# Recognizing a mixed polar and nonpolar surface on a bacterial HAD family hydrolase

A protein surface that mixes charged groups with small hydrophobic patches poses a problem of compensation. A partner gains by covering the hydrocarbon, but in doing so it strips water from nearby polar groups, which then need new hydrogen bonds or countercharges. The largely helical site considered here, on a bacterial HAD family hydrolase, sets this problem for an 80-residue minibinder. All structures are computed, and every effect on binding reflects a prediction model's assessment of the interface rather than a measurement.

Target sequence: MFGVIARDQSRAVMDTMSTDPAFWDAYWSHRPAYDRGDVTAAEYWRLVGWPPMVEQDVASWTEVDDEMVALLGSLHSAGRRLALLSNIPEDHARNFERLYPWLDLFEVRAFSCRIGHAKPSAEAFEWCRERLGDGEVLFVDDRVENVRAAEQAGMRGHHFTGIEGLRAVL

Starting binder: NDDDDDDDEKAYLVRKPFKDEDGNEKELSVLLIVRKKDGKLTARVYVAIFDEDGNVELDHEFIDDSEEVEKLRELMKKLQ

Computed backbone of the complex, before any changes:
């Protein structure tokens, strides 16, 4: 759900990291293992081949959409049960937990680095479903492949393209 | 001109090697992210200490005082 709540990676912070395409190729090619918790931050940056930039990387993904956070609060106040499934490395998850008390609105928080499975893997969705109990689950994601995978796991899918579209299906 | 900067975000980075009390090689990283909205400055400062193996201690703090943010921004510019 980061692409729904979290904003795009900060350009100002990315500019402090690198303008070299080789850096960004390495950054992204090793990201899936980092997201799954298969490697530590130190191991990830060694694989990338640049000096460690944990703080810059964490900071670059920190921005959230305040309107979405407000919507989550209103859904919770109306009695809706909330769960989070996020592809995220450990240092980023800890940063979010420090920054955002609204994470307590989610009764289930599935961080890929901690559960060992990432979207769109079936295991990630099954991990969540086992903990949500009975009832229909509406899964919301900005990436179509994740929505399809959730539907194959028996959830109702919504491809997020903006908050007004989401409000219409709630 | 200032109206055009209302949602501006700028980042300032300083990285400096140092030795700790025991003589171990470390690196300090300070990243300042300044945002301006409606003429007000806020900032978040990230402080990271890296050991020789790339392990990191990371902390950060939010600053909601425009005068303090401006002083810190000027300091970061001098240290770059």
């Amino acid at each position: 759900m980061f692409g729904v709540i979290a904003r795009d990676q900060s350009r100002a912070v990315m500019d402090t990291m690198s303008t070299d395409p080789a850096f960004w190729d390495a950054y992204w090619s090793h990201r899936p293992a980092y997201d799954r918790g298969d490697v530590t931050a130190a191991e990830y940056w060694r694989l990338v081949g640049w000096p460690p930039m944990v703080e810059q990387d964490v900071a670059s993904w920190t921005e959230v959409d305040d309107e979405m956070v407000a919507l989550l609060g209103s859904l919770h106040s109306a009695g809706r049960r909330l769960a989070l499934l996020s592809n995220i490395p450990e240092d980023h998850a800890r940063n979010f937990e420090r920054l955002y008390p609204w994470l307590d609105l989610f009764e289930v928080r599935a961080f890929s680095c901690r559960i060992g499975h990432a979207k769109p893997s079936a295991e990630a969705f099954e991990w969540c479903r086992e903990r949500l109990g009975d009832g229909e689950v509406l899964f919301v994601d900005d990436r179509v492949e994740n929505v399809r995978a959730a539907e194959q796991a028996g959830m109702r899918g919504h491809h997020f393209t903006g908050i007004e579209g989401l409000r219409a299906v709630l | 001109n200032d109206d055009d900067d209302d949602d501006d975000e700028k980042a300032y980075l300083v990285r400096k090697p140092f030795k700790d009390e025991d003589g171990n090689e470390k690196e300090l990283s300070v990243l300042l992210i300044v945002r301006k909205k409606d003429g007000k400055l806020t900032a978040r400062v990230y402080v990271a200490i890296f050991d020789e193996d790339g392990n990191v201690e990371l902390d950060h703090e939010f600053i909601d005082d425009s005068e303090e943010v401006e002083k810190l921004r000027e300091l970061m510019k001098k240290l770059q």

The starting binder presents four strands to the site. Its Ala11 and Ile33 meet target Val13, while its Arg15, Ser29, Ala48, Phe50 and Leu58 gather around target Glu55. Each round mutates the best design so far, called the incumbent, and is judged against it.

## Round 1: p.His60Thr and p.Phe62Pro

Together, p.His60Thr and p.Phe62Pro are predicted to boost binding, and both are carried forward. On the binder's fourth strand, Thr60 does what histidine did, hydrogen-bonding to target Asn95 and resting against Leu99. Pro62 also reaches that leucine, whereas the phenylalanine had no lasting contact.

Elsewhere, binder Lys37 gains a salt bridge to target Asp66, and binder Arg44 pairs with target Glu63 and leans on Thr62. Packing on target Ala12 and Thr16 recedes. The sheet may be settling into a better position, though neither mutation can be credited alone.

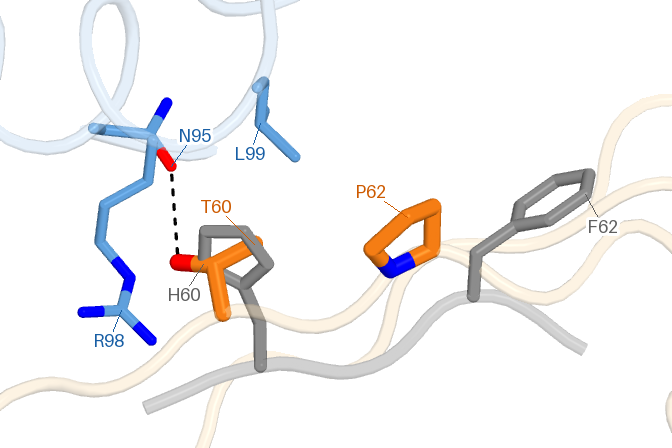
Binder mutations p.His60Thr and p.Phe62Pro, with old side chains in gray, new ones in orange, and target Asn95, Arg98 and Leu99 in blue. In every panel, a dashed line is a polar contact in that particular model; the description keeps to bonds found in a majority of the models.

## Round 2: p.Ile33Leu

The mutation p.Ile33Leu leaves predicted affinity about level, so the incumbent stays. Either isomer on the second strand covers target Val13, and binder Ala11 regains contact with target Ala12. This nonpolar patch seems tolerant of a change in branching.

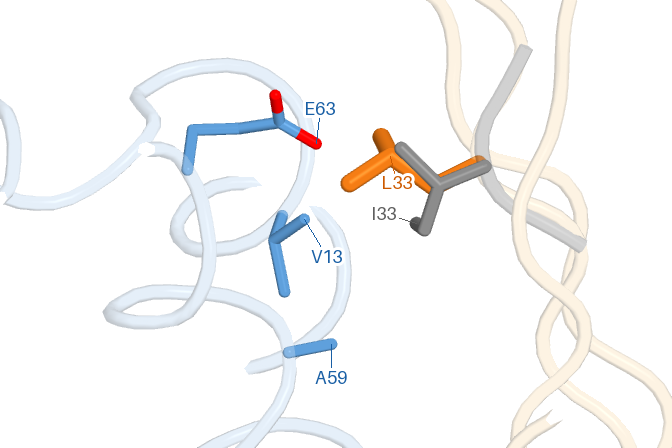
The p.Ile33Leu mutation beside target Val13, Ala59 and Glu63.

## Round 3: p.Lys37Glu and p.Phe50Gly

With p.Lys37Glu and p.Phe50Gly, predicted affinity falls, and the pair is dropped. The charge reversal on the second strand removes the salt bridge to target Asp66. On the third, glycine vacates the space where the phenyl ring covered target Pro52, Val54 and Glu55, and it may also loosen the strand. Either loss could explain the decline.

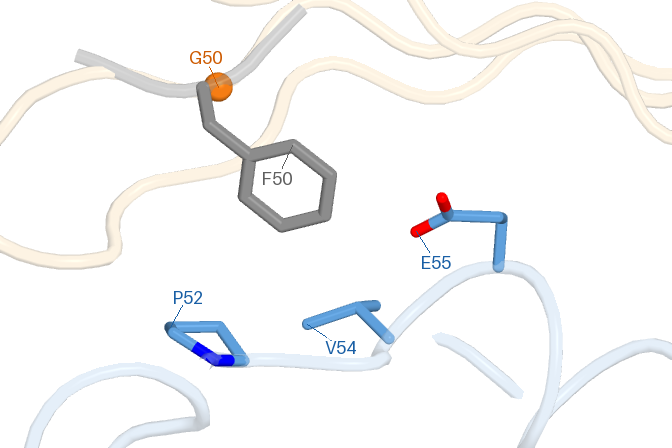
The p.Phe50Gly site opposite target Pro52, Val54 and Glu55.

## Round 4: p.Leu58His

The p.Leu58His variant is far less likely to bind, by the model, and is set aside. In the incumbent, this fourth-strand leucine lies against target Glu55 and Val58. With histidine, the model finds no reliable placement for the binder. A flat, polar imidazole plausibly makes a poor substitute in an aliphatic contact.

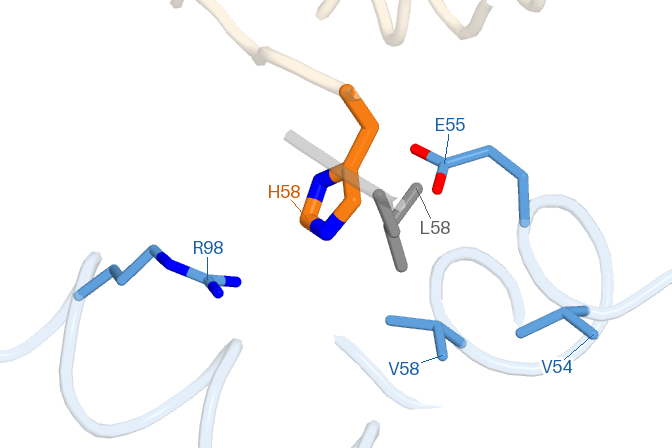
The p.Leu58His mutation with target Val54, Glu55, Val58 and Arg98.

## Round 5: p.Glu9Asp, p.Arg15Tyr and p.Tyr46Arg

The combination of p.Glu9Asp, p.Arg15Tyr and p.Tyr46Arg scores far below the incumbent and is discarded. Its binding geometry is uncertain, so only the former contacts can be read. Binder Glu9 hydrogen-bonds to target Ser10. Binder Arg15 forms a salt bridge with target Glu55 and hydrogen bonds to Gln56 and the Pro52 backbone. Binder Tyr46 covers target Val58, Ala59 and Thr62, hydrogen-bonding to the last. Removing a well-paired cation and placing another over an uncharged patch could both be costly.

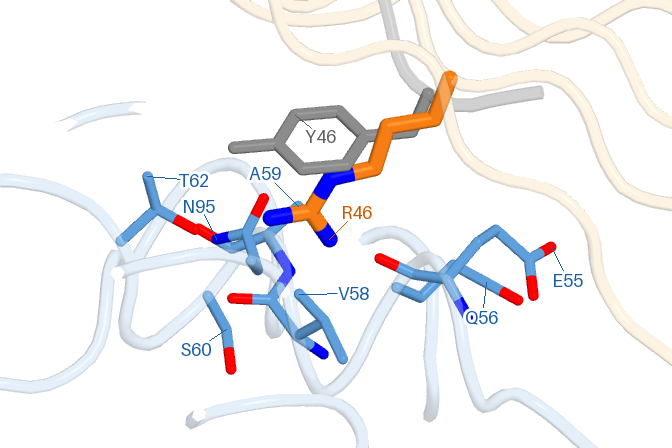
The p.Tyr46Arg mutation, overlaid on the incumbent's pose, near target Val58, Ala59 and Thr62.

## Round 6: p.Glu9Arg and p.Ala11Glu

Introducing p.Glu9Arg and p.Ala11Glu is predicted to diminish binding greatly, and neither is kept. On the incumbent's first strand, Glu9 engages target Ser10 and Ala12, while Ala11 just grazes target Ala12, Val13 and Thr16. The variant cannot be placed with confidence. A carboxylate may be hard to accommodate beside that largely nonpolar patch, but the charge reversal at binder position 9 could also contribute.

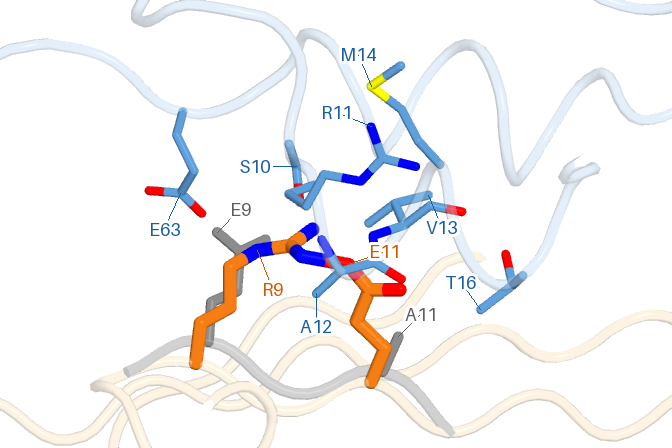
Mutations p.Glu9Arg and p.Ala11Glu, superimposed on the incumbent's pose, with target Ser10, Ala12, Val13 and Thr16.

## Round 7: p.Arg35Phe, p.Tyr46Phe and p.Gly54Met

With p.Arg35Phe, p.Tyr46Phe and p.Gly54Met, predicted affinity falls steeply, and the incumbent stands. Binder Phe35 forfeits the arginine's salt bridge to target Glu63. Binder Phe46 still touches target Ala59 and Thr62 but lacks the hydroxyl that bonded to Thr62. Binder Met54 adds packing against target Ala42, Arg46 and Pro52, while binder Arg44 and Thr60 slip off target Leu99. The added nonpolar contact apparently cannot make up for these losses.

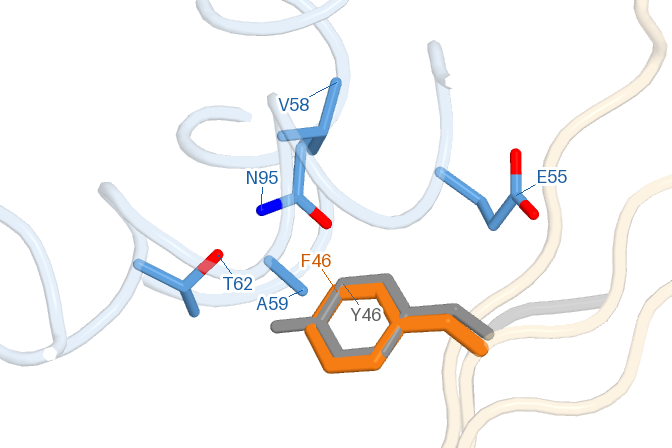
The p.Tyr46Phe mutation facing target Val58, Ala59 and Thr62.

## Round 8: p.Arg35His, p.Arg44Glu and p.Pro62Lys

A design carrying p.Arg35His, p.Arg44Glu and p.Pro62Lys is much less likely to bind, by the model, and is not retained. No dependable complex emerges. In the incumbent, Arg35 and Arg44 both pair with target Glu63, Arg44 hydrogen-bonds to target Tyr100, and Pro62 rests on target Leu99. A mostly neutral histidine and an anionic glutamate probably turn attraction to Glu63 into repulsion, although the lysine's share cannot be separated.

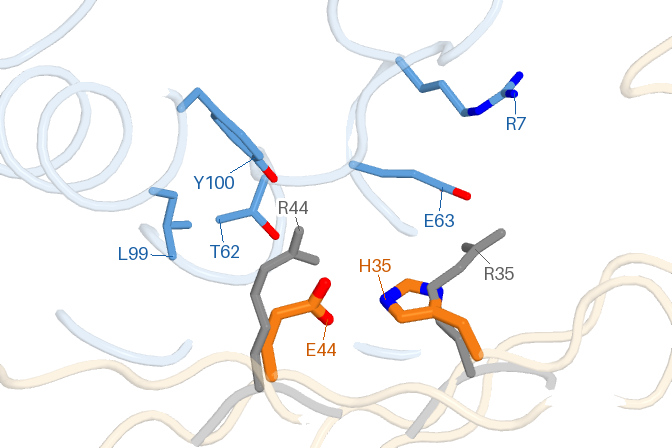
Mutations p.Arg44Glu and p.Arg35His near target Arg7, Glu63, Leu99 and Tyr100.

## Round 9: p.Ala11Trp, p.Arg15Asn and p.Leu31Met

Jointly, p.Ala11Trp, p.Arg15Asn and p.Leu31Met are predicted to diminish binding sharply, and all are abandoned. The pose is again unresolved, so the old contacts offer the only clues. Tryptophan may be too bulky where alanine skims target Val13, and asparagine has neither the reach nor the charge that arginine brings to target Glu55. Methionine replaces a leucine seated on target Glu55 and Gln56, with unknown individual effect.

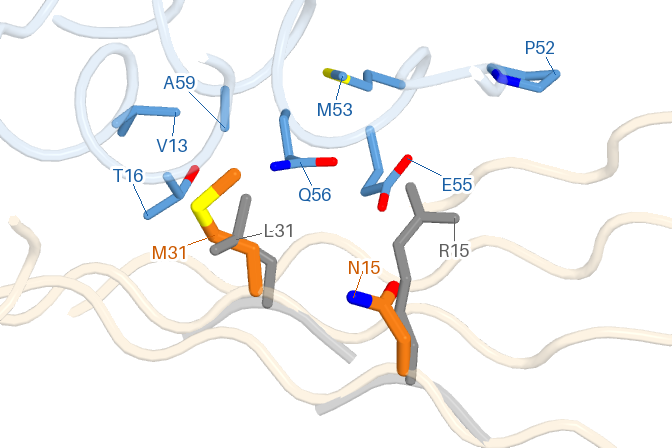
Mutations p.Leu31Met and p.Arg15Asn, mapped onto the incumbent's pose, beside target Pro52, Glu55 and Gln56.

## Round 10: p.Leu13Thr and p.Arg15Glu

The pair p.Leu13Thr and p.Arg15Glu scores below the incumbent and goes no further. On the first strand, Thr13 gives up the leucine's glancing contacts with target Thr16, Glu55 and Gln56. Binder Glu15 replaces the arginine's polar network with a negative charge close to target Glu55, and binder Ser29 loses its packing on that residue. Repulsion is a plausible cause, though every replacement of Arg15 so far has come with other mutations.

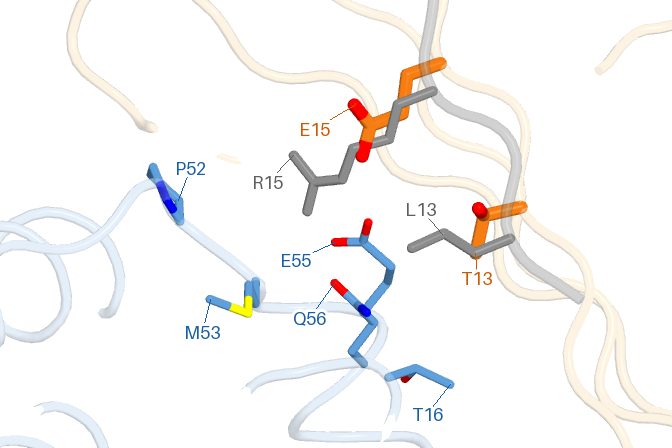
Mutations p.Arg15Glu and p.Leu13Thr with target Thr16, Pro52, Glu55 and Gln56.

## Round 11: p.Phe50Tyr

With p.Phe50Tyr, predicted affinity rises, and the variant becomes the incumbent. The third-strand ring still covers target Pro52, Val54 and Glu55, and the residue now hydrogen-bonds to Glu55 and the backbone of Val54. Because only a hydroxyl is added, the gain can reasonably be assigned to it. It appears to satisfy polar groups at the edge of an existing nonpolar contact.

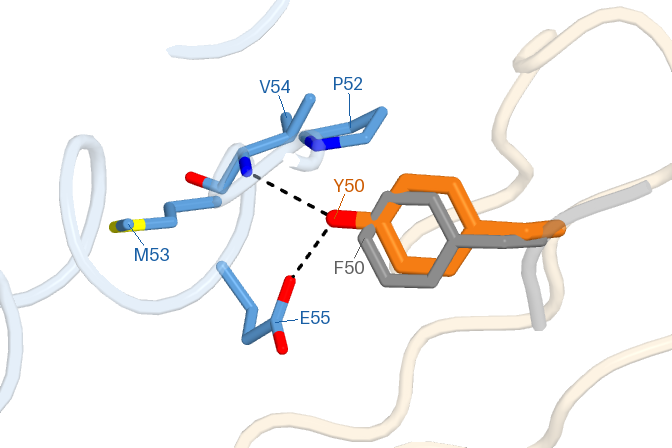
The p.Phe50Tyr mutation against target Pro52, Val54 and Glu55.

## Round 12: p.Leu58Arg

The p.Leu58Arg variant scores far below the incumbent, so leucine remains. Arginine forms a new salt bridge with target Asp91 but leaves target Val58. Binder Arg15 loses its salt bridge to target Glu55, and binder Leu31 loses contact with the same residue, although binder Ala11 and Tyr46 gain some packing. Taken with the histidine result, this suggests that position 58 needs a nonpolar side chain, and that a new ion pair can cost more than it returns.

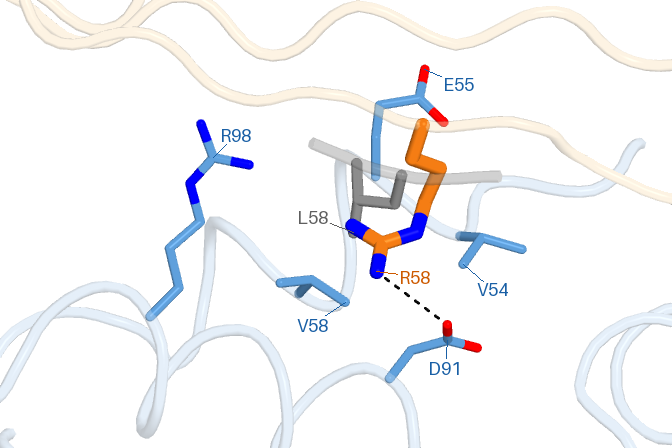
The p.Leu58Arg mutation among target Glu55, Val58, Asp91 and Arg98.

## Round 13: p.Glu25Asp, p.Ile33Val and p.Arg73Lys

Combining p.Glu25Asp, p.Ile33Val and p.Arg73Lys makes the design more likely to bind, by the model, and all three enter the incumbent. Binder positions 25, on the second strand, and 73, in the helix, have no persistent target contact before or after. The smaller Val33 still meets target Val13, which binder Ala11 now also contacts. A closer fit is possible, but the contacts do not clearly explain the gain or identify its source.

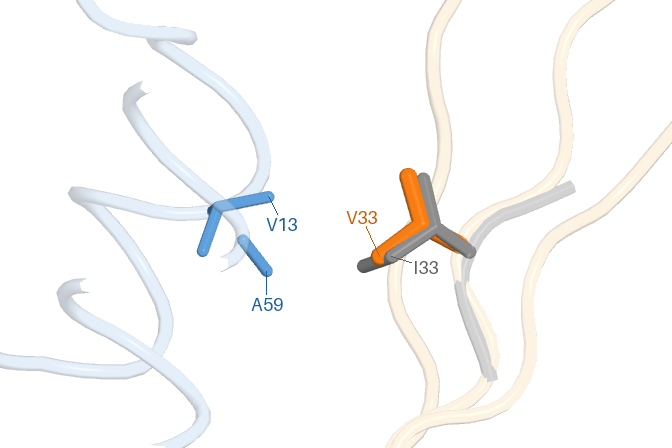
The p.Ile33Val mutation next to target Val13 and Ala59.

## Round 14: p.Asn55Asp

The p.Asn55Asp variant scores about level with the incumbent and is not adopted. Amide and carboxylate alike only brush target Ala42 from the fourth strand, so the added charge probably stays in water.

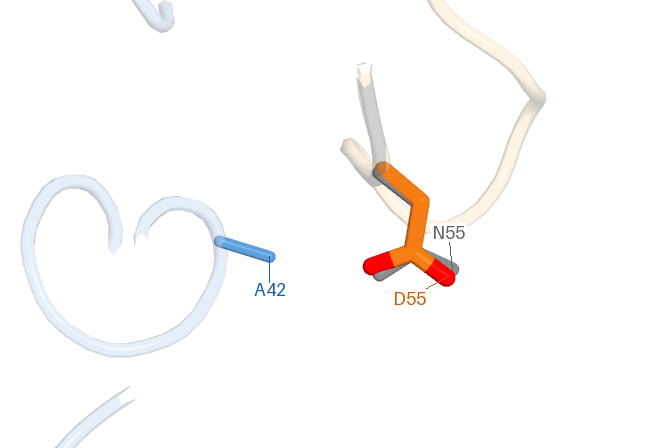
The p.Asn55Asp mutation near target Ala42.

## Round 15: p.Ser29Leu

The mutation p.Ser29Leu is predicted to diminish binding, and serine is kept. On the second strand, leucine exchanges a hydrogen bond to target Glu55 for simple packing. Binder Arg15 also loses its links to target Glu55 and the Pro52 backbone, and binder Leu13 parts from target Gln56. The larger side chain seems to crowd the carboxylate while depriving it of polar partners.

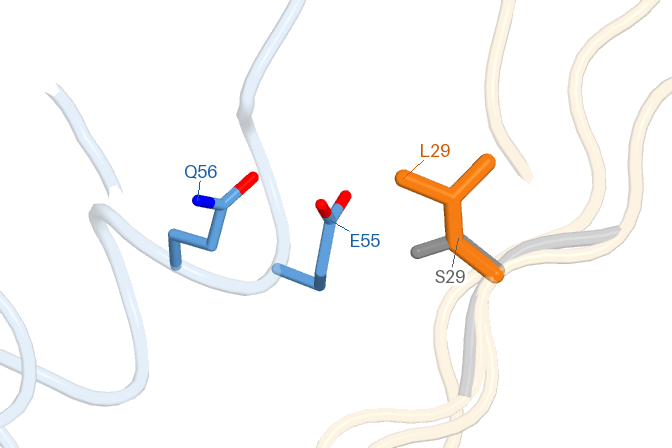
The p.Ser29Leu mutation beside target Glu55 and Gln56.

## The resulting design

The best design is the incumbent from round 13, carrying p.Glu25Asp, p.Ile33Val, p.Phe50Tyr, p.His60Thr, p.Phe62Pro and p.Arg73Lys. It scores far above the starting binder, and its interface is predicted with confidence.

Final binder: NDDDDDDDEKAYLVRKPFKDEDGNDKELSVLLVVRKKDGKLTARVYVAIYDEDGNVELDTEPIDDSEEVEKLKELMKKLQ

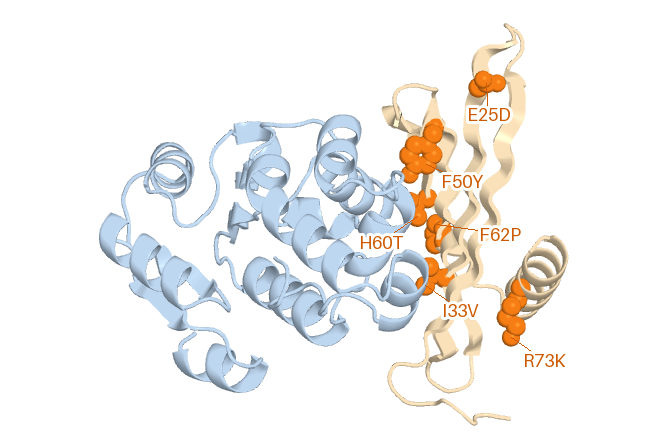
The whole final complex, with the target in pale blue, the binder in pale orange, and side chains that differ from the start as orange spheres.

## What this target asks of a binder

The predictions favor surrounding target Glu55 with polar partners: arginine at binder position 15, a small hydroxyl-bearing residue at 29, and tyrosine at 50, whose ring also covers target Pro52 and Val54. Nonpolar patches are best met in kind, with binder Leu58 on target Val58, and a small residue at 11 and an aliphatic one at 33 beside target Val13.

On the less direct evidence of combined mutations, the model also favors binder Arg35 and Arg44 at target Glu63, binder Tyr46 bonded to target Thr62, and binder Thr60 and Pro62 against target Leu99.

The predictions argue against polar or cationic replacements for binder Leu58, acids facing target Glu55 or Glu63, hydrophobic bulk at binder position 29, and removal of the ring at 50. They favor additions that leave the existing salt bridges and hydrogen bonds intact.